# Fitting a helical minibinder to a DegV family protein

The surface covered by this binder mixes hydrophobic patches, polar loops with exposed backbone, and scattered charges. It belongs to a DegV family protein from Chloroflexota, and the 84-residue minibinder lays two helices across it.

Target sequence: MLQVRRAIMGRIAIVTDSSANLPAELIEKHGIHVVPLKIAFGERVFRDGVDITPEEFYRMLRETDDPPVTSQPSPGEFEELYACLAPEAEAIVSIHISGGLSGTISSALAAREAMPTLPIHVVDSRTTSIALGFIVLEAAQVAAAGGTLDEVLAKAREMIPKVTIYGVLDTLEYLRRGGRIGRAASLLGSMLRIKPIFYLNDGVVDALEKPRTKARAVRRMVEIMAERVGAEPVRVAVLHADVPDEAERLREEVASRFRCLEEPLVVELTPVLGAHAGPGVLGLAYYAKGQKLAGFGQRA

Starting binder sequence: DDDDDDDDFLLLRIIIQEIFFTIFMQENRFNARIYRKSKNFSPRTLRAYLRVSQERYARTYARYRRRIRRAYRRFRRRRRRRRS

Predicted starting complex, target first:
């Protein structure tokens, strides 16, 4: 809806959701259509990237005793967008946060099913945040260059195993609160001093290592990336939640350490993702442009 | 020592999977409440959503359970090896 009239570029329309963490200028430049996820503080519901700023969000998150709930875009929101795009596009390619993390893809699939005559193709990226954003950007570039539907879909599918994302939380408290009352949340409380390096293992969150300090976890995150990419040209983004100075220092280190095809991006983790990870998160998302995927996810 | 660290890591992985599964379940319950009040879609679309999400929800649930079971089996095997 927000981007429809302006953003149709080429014959293949590219749709994603707000969890892709894409900077607004890249959304506009590439004609990408974004459907916002939602955040609820009690009865107050906000659209991610629309109705709430990151500053407002993290202030509310720190102040609340009752953790927010995230939710997916409605099927109606997808239906409305697809209906608007279909007259102007040969096909729609809709690429979304992992189905293991959110029901967003179920809303998209339901809209597609309700509109069986429209050429809608839904892709589970099996990832989130700017790693999903990288998949979307590559697909959008193929579409803008005049690529066919099959070429756009092939690019998206090719990118899924190439992208990697790591995250280090400042504290596990927000994750524990999100798990509410239960054995898992209680047990996590006994582990609050560990700083795990989180990653996505086949579309769900898992831990790669468990350093004892945030500084060690961040250093290991960079070392693991170096082991996997070697000297290959990369695209990379630094992601953070409410710690821009720490993110900038990490960006500088990454820019000096790797053969970056472009200046590393710095993105602020969208509120819908920050609700679970909490303020103070630092992370890396990257892919190597070539075919070398040394040690990439396959070892884990 | 190193063996205790490995057991703690396996337990951590189990806990992480259970917490993220709980968060995923919470999202589904909240969505049901929101969508009943929404004017953004028809009864036909709601029926499609319920059917599609039931199928995918069951698949996601089974997947989380398999991962949790595998992690727990590894945790128990490592404990038995250290005791012997």
């Amino acid at each position: 809806m927000l981007q429809v009239r302006r953003a149709i570029m080429g014959r293949i329309a590219i749709v994603t959701d707000s969890s892709a963490n894409l900077p607004a200028e890249l959304i506009e430049k590439h004609g990408i259509h974004v459907v916002p996820l939602k955040i609820a503080f009690g009865e107050r519901v906000f659209r991610d990237g629309v109705d709430i700023t990151p500053e407002e969000f993290y202030r509310m998150l720190r102040e609340t005793d009752d953790p927010p709930v995230t939710s997916q875009p409605s099927p109606g929101e997808f239906e409305e967008l697809y209906a608007c795009l279909a007259p102007e596009a040969e096909a729609i390619v809709s690429i979304h946060i992992s189905g293991g993390l959110s029901g967003t893809i179920s809303s998209a699939l339901a809209a597609r099913e309700a509109m069986p005559t429209l050429p809608i193709h839904v892709v589970d990226s099996r990832t989130t945040s700017i790693a999903l954003g990288f998949i979307v950007l590559e697909a959008a570039q193929v579409a803008a260059a005049g690529g066919t539907l099959d070429e756009v879909l092939a690019k998206a599918r090719e990118m899924i195993p190439k992208v990697t994302i790591y995250g280090v939380l400042d504290t596990l408290e927000y994750l524990r609160r999100g798990g509410r009352i239960g054995r898992a949340a209680s047990l996590l409380g006994s582990m609050l001093r560990i700083k795990p390096i989180f990653y996505l293992n086949d579309g769900v969150v898992d831990a790669l290592e468990k350093p004892r300090t945030k500084a060690r976890a961040v250093r290991r995150m960079v070392e693991i990336m170096a082991e996997r990419v070697g000297a290959e040209p990369v695209r990379v983004a630094v992601l953070h939640a409410d710690v821009p100075d720490e993110a900038e220092r990490l960006r500088e280190e990454v820019a000096s350490r790797f053969r970056c095809l472009e200046e590393p991006l710095v993105v602020e983790l969208t509120p819908v993702l920050g609700a679970h990870a909490g303020p103070g998160v630092l992370g890396l998302a990257y892919y190597a442009k070539g075919q070398k995927l040394a040690g990439f996810g396959q070892r884990a | 020592d190193d063996d205790d660290d490995d057991d703690d890591f396996l337990l951590l992985r189990i806990i992480i999977q259970e917490i993220f599964f709980t968060i995923f379940m919470q999202e589904n319950r909240f969505n049901a409440r929101i969508y009943r009040k929404s004017k953004n879609f028809s009864p036909r679309t709601l029926r499609a959503y319920l059917r599609v999400s039931q199928e995918r929800y069951a698949r996601t649930y089974a997947r989380y359970r398999r991962r949790i079971r595998r992690a727990y089996r590894r945790f128990r095997r490592r404990r038995r090896r250290r005791r012997s």

All structures and outcomes are computed rather than measured, so each change in binding reflects how a predictive model judges that variant's interface. Edits always refer to binder residues.

## 1. F9->W and Y64->F

Problem: What follows from the aromatic swaps F9->W in helix 1 and Y64->F in helix 2?

Solution: The variant underperforms the starting design in silico and is dropped. W9 covers the same target stretch as F9, A207 through K210. Position 64, however, loses its hydrogen bond to the target's G100 backbone and its contact with V204. The missing hydroxyl is a plausible cause, though neither edit is tested alone.

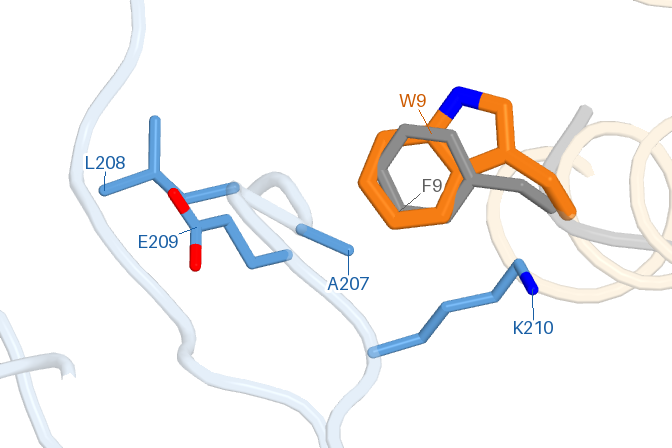
F9->W beside target A207, L208, E209 and K210, with the old side chain gray, the new one orange and target residues blue. In every panel, a dashed line is a polar contact in that particular model; the description keeps to bonds found in a majority of the models.

## 2. E27->Y

Problem: How does the binder fare with E27->Y in helix 1?

Solution: This edit is predicted to be severely damaging. E27 rests against target T70, S71 and S102, hydrogen bonding to S102 and the G103 backbone. With tyrosine, the binder cannot be placed reliably. A bulky ring probably fits this polar site poorly.

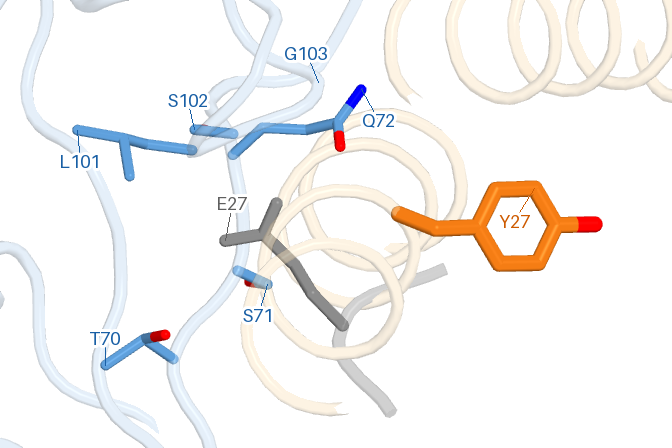
E27->Y overlaid on the earlier pose, near target T70, S71, S102 and G103.

## 3. F20->L, E27->R, F30->V and R51->Y

Problem: What is the combined effect of F20->L, E27->R, F30->V and R51->Y?

Solution: The set is predicted to be damaging, so the start remains the running best. In helix 1, the smaller L20 loses target L175, and V30 loses target A40 and S71. In helix 2, Y51 gives up a salt bridge to target E113. R27 finds hydrogen bonds to target T70 and the L101 backbone, but the losses apparently outweigh them.

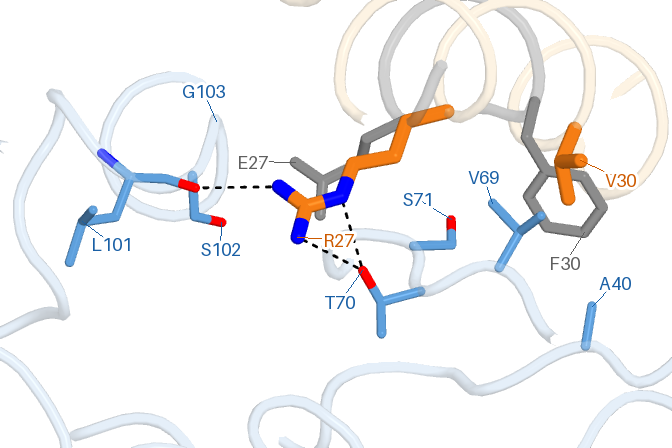
E27->R and F30->V with target A40, V69, T70, S71 and L101.

## 4. V52->L

Problem: Does lengthening a helix 2 side chain with V52->L matter?

Solution: Yes, the variant outperforms the start in silico and becomes the running best. Valine touches target S106 and L109, whereas leucine meets L109 and A110. Its longer reach may suit this nonpolar patch of target helix. Elsewhere, binder E27 gains hydrogen bonds to target T70 and H276, while binder F24 loses target L101 and S102.

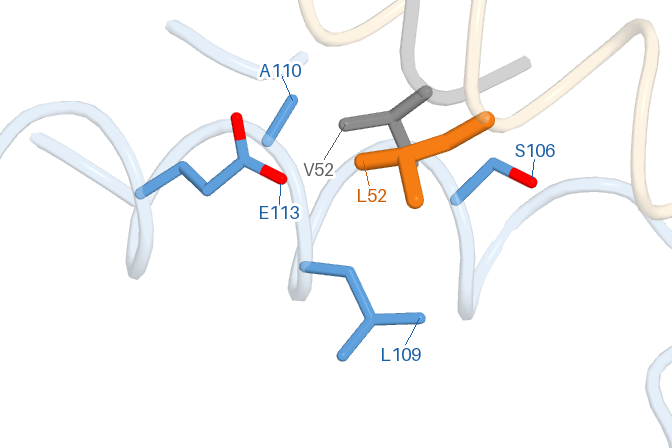
V52->L beside target S106, L109, A110 and E113.

## 5. F9->G, L12->V, E18->D and F30->I

Problem: How does helix 1 respond to F9->G, L12->V, E18->D and F30->I?

Solution: In silico, this variant underperforms the running best. G9 only grazes target K210, and I30 loses the ring's contacts with target V69 and S71. V12 and D18 keep their partners, with V12 adding target I194. Lost aromatic packing or glycine's low helix propensity could be responsible.

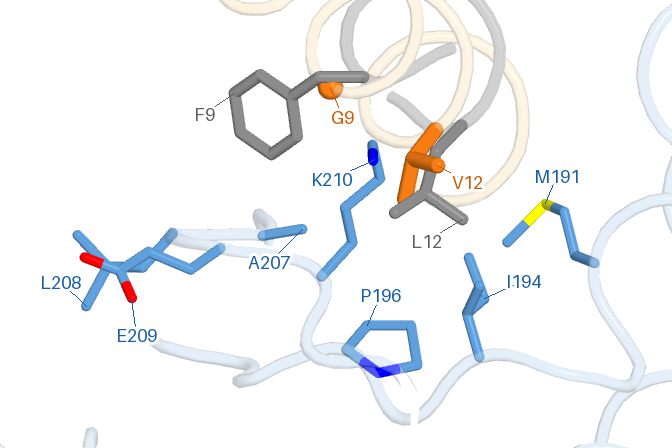
L12->V and F9->G near target M191, I194, P196 and A207 through K210.

## 6. I15->A, E27->S, Y35->F and R56->Q

Problem: What happens with I15->A, E27->S and Y35->F in helix 1, plus R56->Q in helix 2?

Solution: The combination is predicted to be advantageous, and all four edits carry forward. S27 hydrogen bonds to the target's T70 backbone. F35 gives up tyrosine's backbone hydrogen bonds but adds target P75 to its packing. Q56 retains bonds to the backbone of target G99 and S102 and adds one to S106. A15 keeps only target L187, while binder F24 regains target L101 and S102. Compact polar groups may sit more easily here, but no single edit can take the credit.

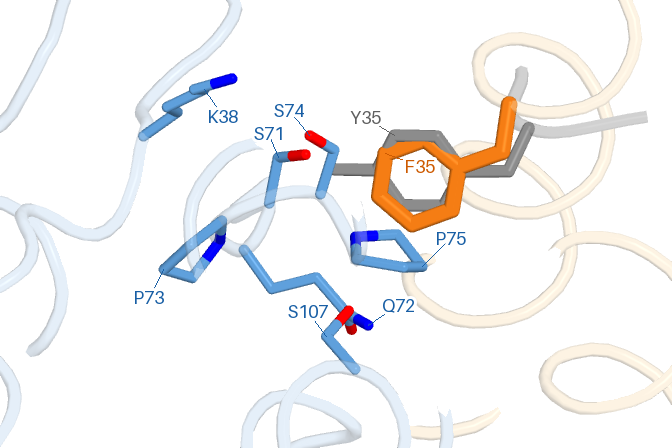
Y35->F beside target Q72, P73, S74 and P75.

## 7. A15->L, F30->Y, F41->M and A71->L

Problem: Where do A15->L, F30->Y, F41->M and A71->L leave the design?

Solution: It underperforms the running best by a wide margin in silico. Beforehand, A15 touches target L187, F30 meets target A40, V69 and S71, and F41 covers target S74 through G76; A71 has no stable partner. The variant has no dependable binding geometry, so its contacts cannot reveal the cause.

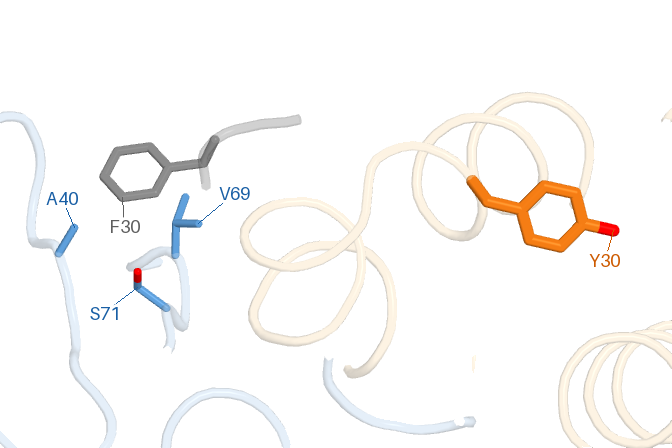
F30->Y superimposed on the earlier pose, with target A40, V69 and S71.

## 8. F20->A and F41->S

Problem: What comes of replacing two rings through F20->A and F41->S?

Solution: The pair is predicted to be damaging and is discarded. A20 loses target L175 and scarcely reaches V205. S41, in the loop between the binder's helices, trades packing against target S74, P75 and G76 for a hydrogen bond to the G76 backbone. That bond probably cannot repay the lost nonpolar contact.

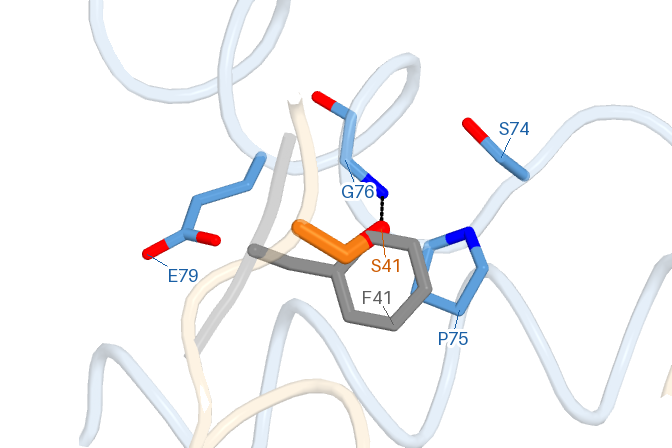
F41->S near target S74, P75, G76 and E79.

## 9. F9->N and Y72->T

Problem: How do F9->N and Y72->T affect predicted binding?

Solution: They are predicted to be tolerated, leaving the running best unchanged. N9 retains only target K210, and position 72 in helix 2 has no lasting target contact either way. The ring at position 9 seems dispensable, although new contacts, such as binder L12 with target I194, may compensate.

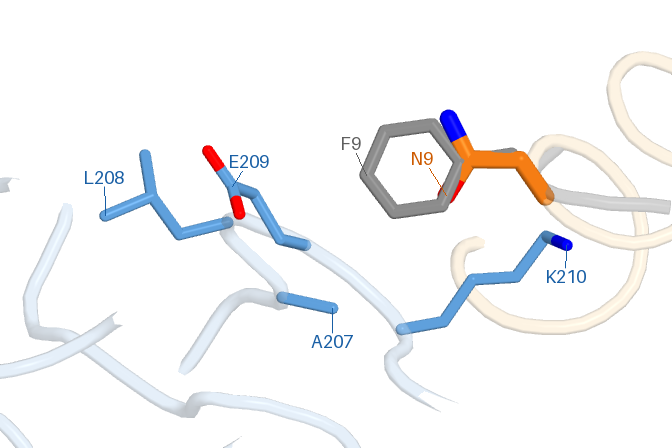
F9->N alongside target A207, L208, E209 and K210.

## 10. L11->M, L12->A, Q26->N and R67->K

Problem: What results from combining L11->M, L12->A, Q26->N and R67->K?

Solution: Together they are predicted to be highly damaging. In the running best, L11 brushes target M191, L12 lies against target M191 and P196, Q26 meets target R180, and R67 meets target N201. No trustworthy pose emerges for the variant. Removing L12's hydrophobic bulk is one possible explanation.

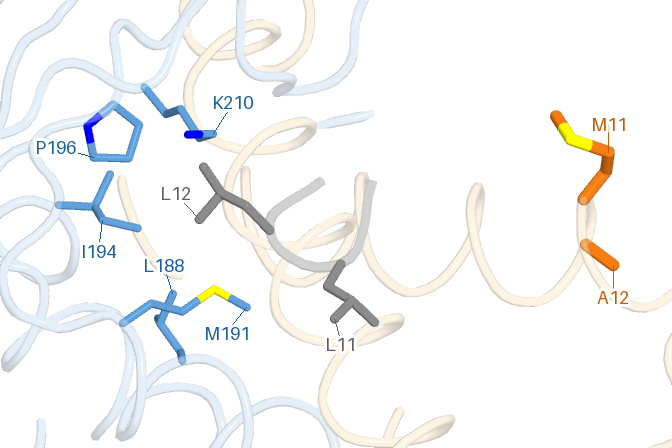
L12->A and L11->M mapped onto the earlier pose, near target L188, M191, I194 and P196.

## 11. Y72->R

Problem: Does adding a positive charge with Y72->R change the outcome?

Solution: The variant is about level with the running best in silico and is not kept. Unlike the unengaged tyrosine, R72 approaches the like-charged target R183, while binder R33 gains a salt bridge to target E43. Any repulsion appears small or offset.

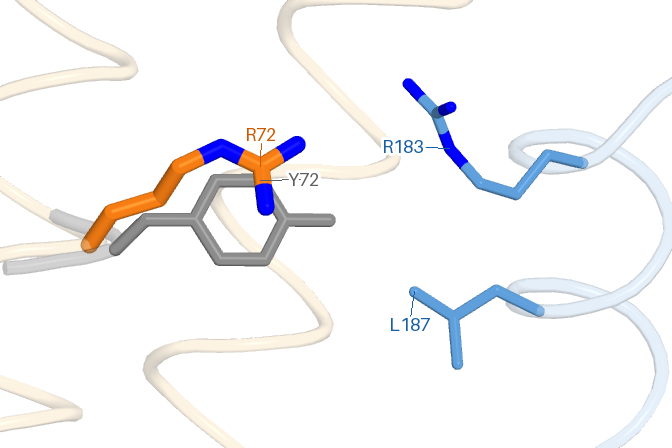
Y72->R with target R183 and L187.

## 12. F41->R

Problem: What does a positive charge do in the binder's loop, through F41->R?

Solution: In silico, the variant greatly underperforms the running best. F41 lies over target S74, P75 and G76, whereas arginine finds no steady partner. This lone edit suggests that a ring against proline and glycine provides an anchor that a flexible, charged chain cannot.

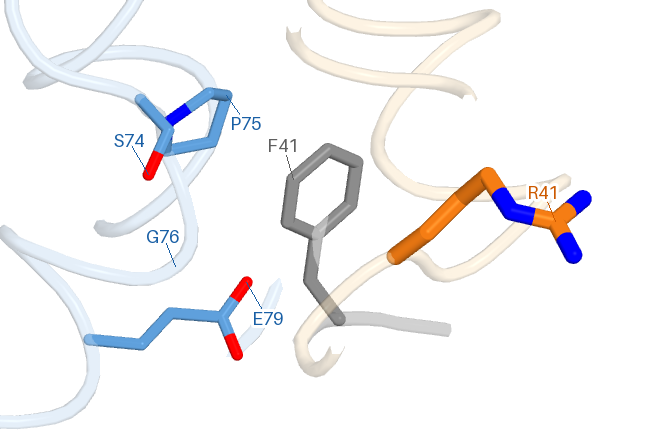
F41->R beside target S74, P75, G76 and E79.

## 13. I16->V, F41->W, R67->H and Y72->R

Problem: How does a variant with I16->V, F41->W, R67->H and Y72->R compare?

Solution: These edits are predicted to be damaging. V16 preserves contact with target F198, but W41 holds only target P75, and H67 merely skims target N201, D202 and V204. Since Y72->R is neutral alone, the other edits are likelier causes.

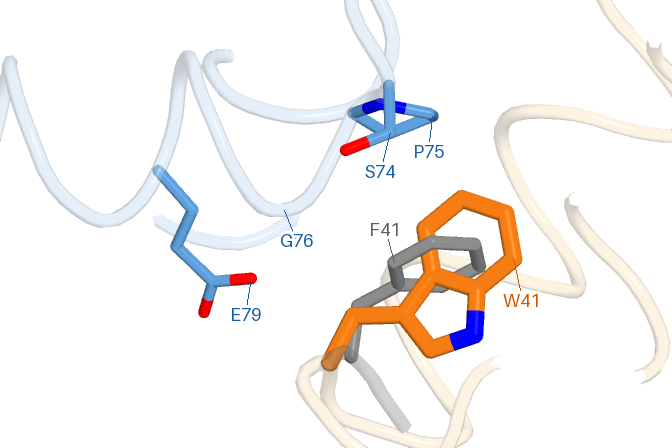
F41->W near target S74, P75, G76 and E79.

## 14. D8->E and Q17->Y

Problem: What is the effect of D8->E and Q17->Y in helix 1?

Solution: The variant outperforms the running best in silico, and both edits stay. D8 hardly reaches target M191, whereas E8 contacts target I194 and forms salt bridges with K210 and R212. Y17 keeps glutamine's hydrogen bond to target D206 and also leans against it. Extra reach may help at either position.

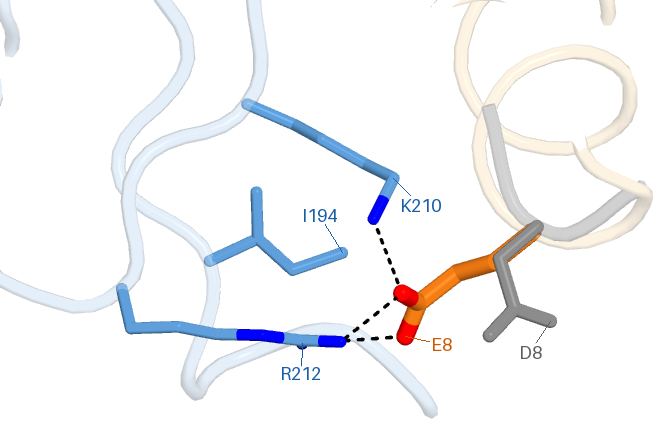
D8->E with target I194, K210 and R212.

## What the target wants

Variant 14 is the overall best and far outperforms the start in silico. It carries D8->E, I15->A, Q17->Y, E27->S, Y35->F, V52->L and R56->Q.

Final binder sequence: DDDDDDDEFLLLRIAIYEIFFTIFMQSNRFNARIFRKSKNFSPRTLRAYLRLSQEQYARTYARYRRRIRRAYRRFRRRRRRRRS

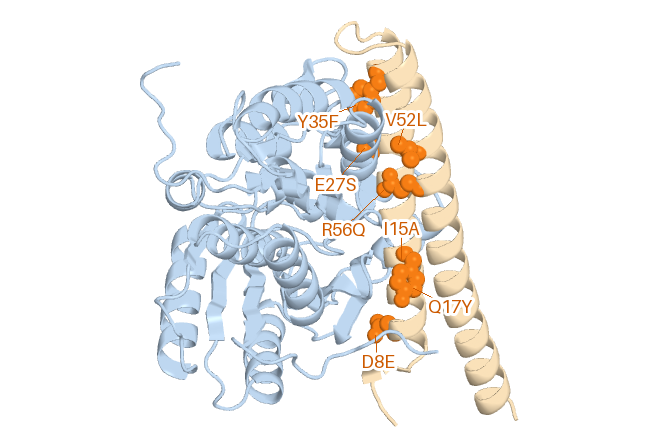
The final complex, with the target pale blue, the binder pale orange and side chains that differ from the start as orange spheres.

The predictions favor a hydrophobic binder face built from L12, I16, I19, F20, I23, F24, F30 and F35, supported by F41 in the loop and L52 in helix 2. Single edits make the clearest case for phenylalanine at 41 and leucine at 52; most other preferences are inferred from grouped edits or contacts.

Around that face, the favored binder offers hydrogen bonds from Y17, S27, N31, Y49, Q56 and Y64. Its acidic E8 meets target K210 and R212, while its basic R13 and R51 meet target D206 and E113, respectively. Binder positions 9 and 72 appear to allow some variation.

The predictions argue most directly against tyrosine at binder position 27 and arginine at 41. Less conclusively, they disfavor shrinking L12 or F20, replacing F30, and removing the hydroxyl of Y64.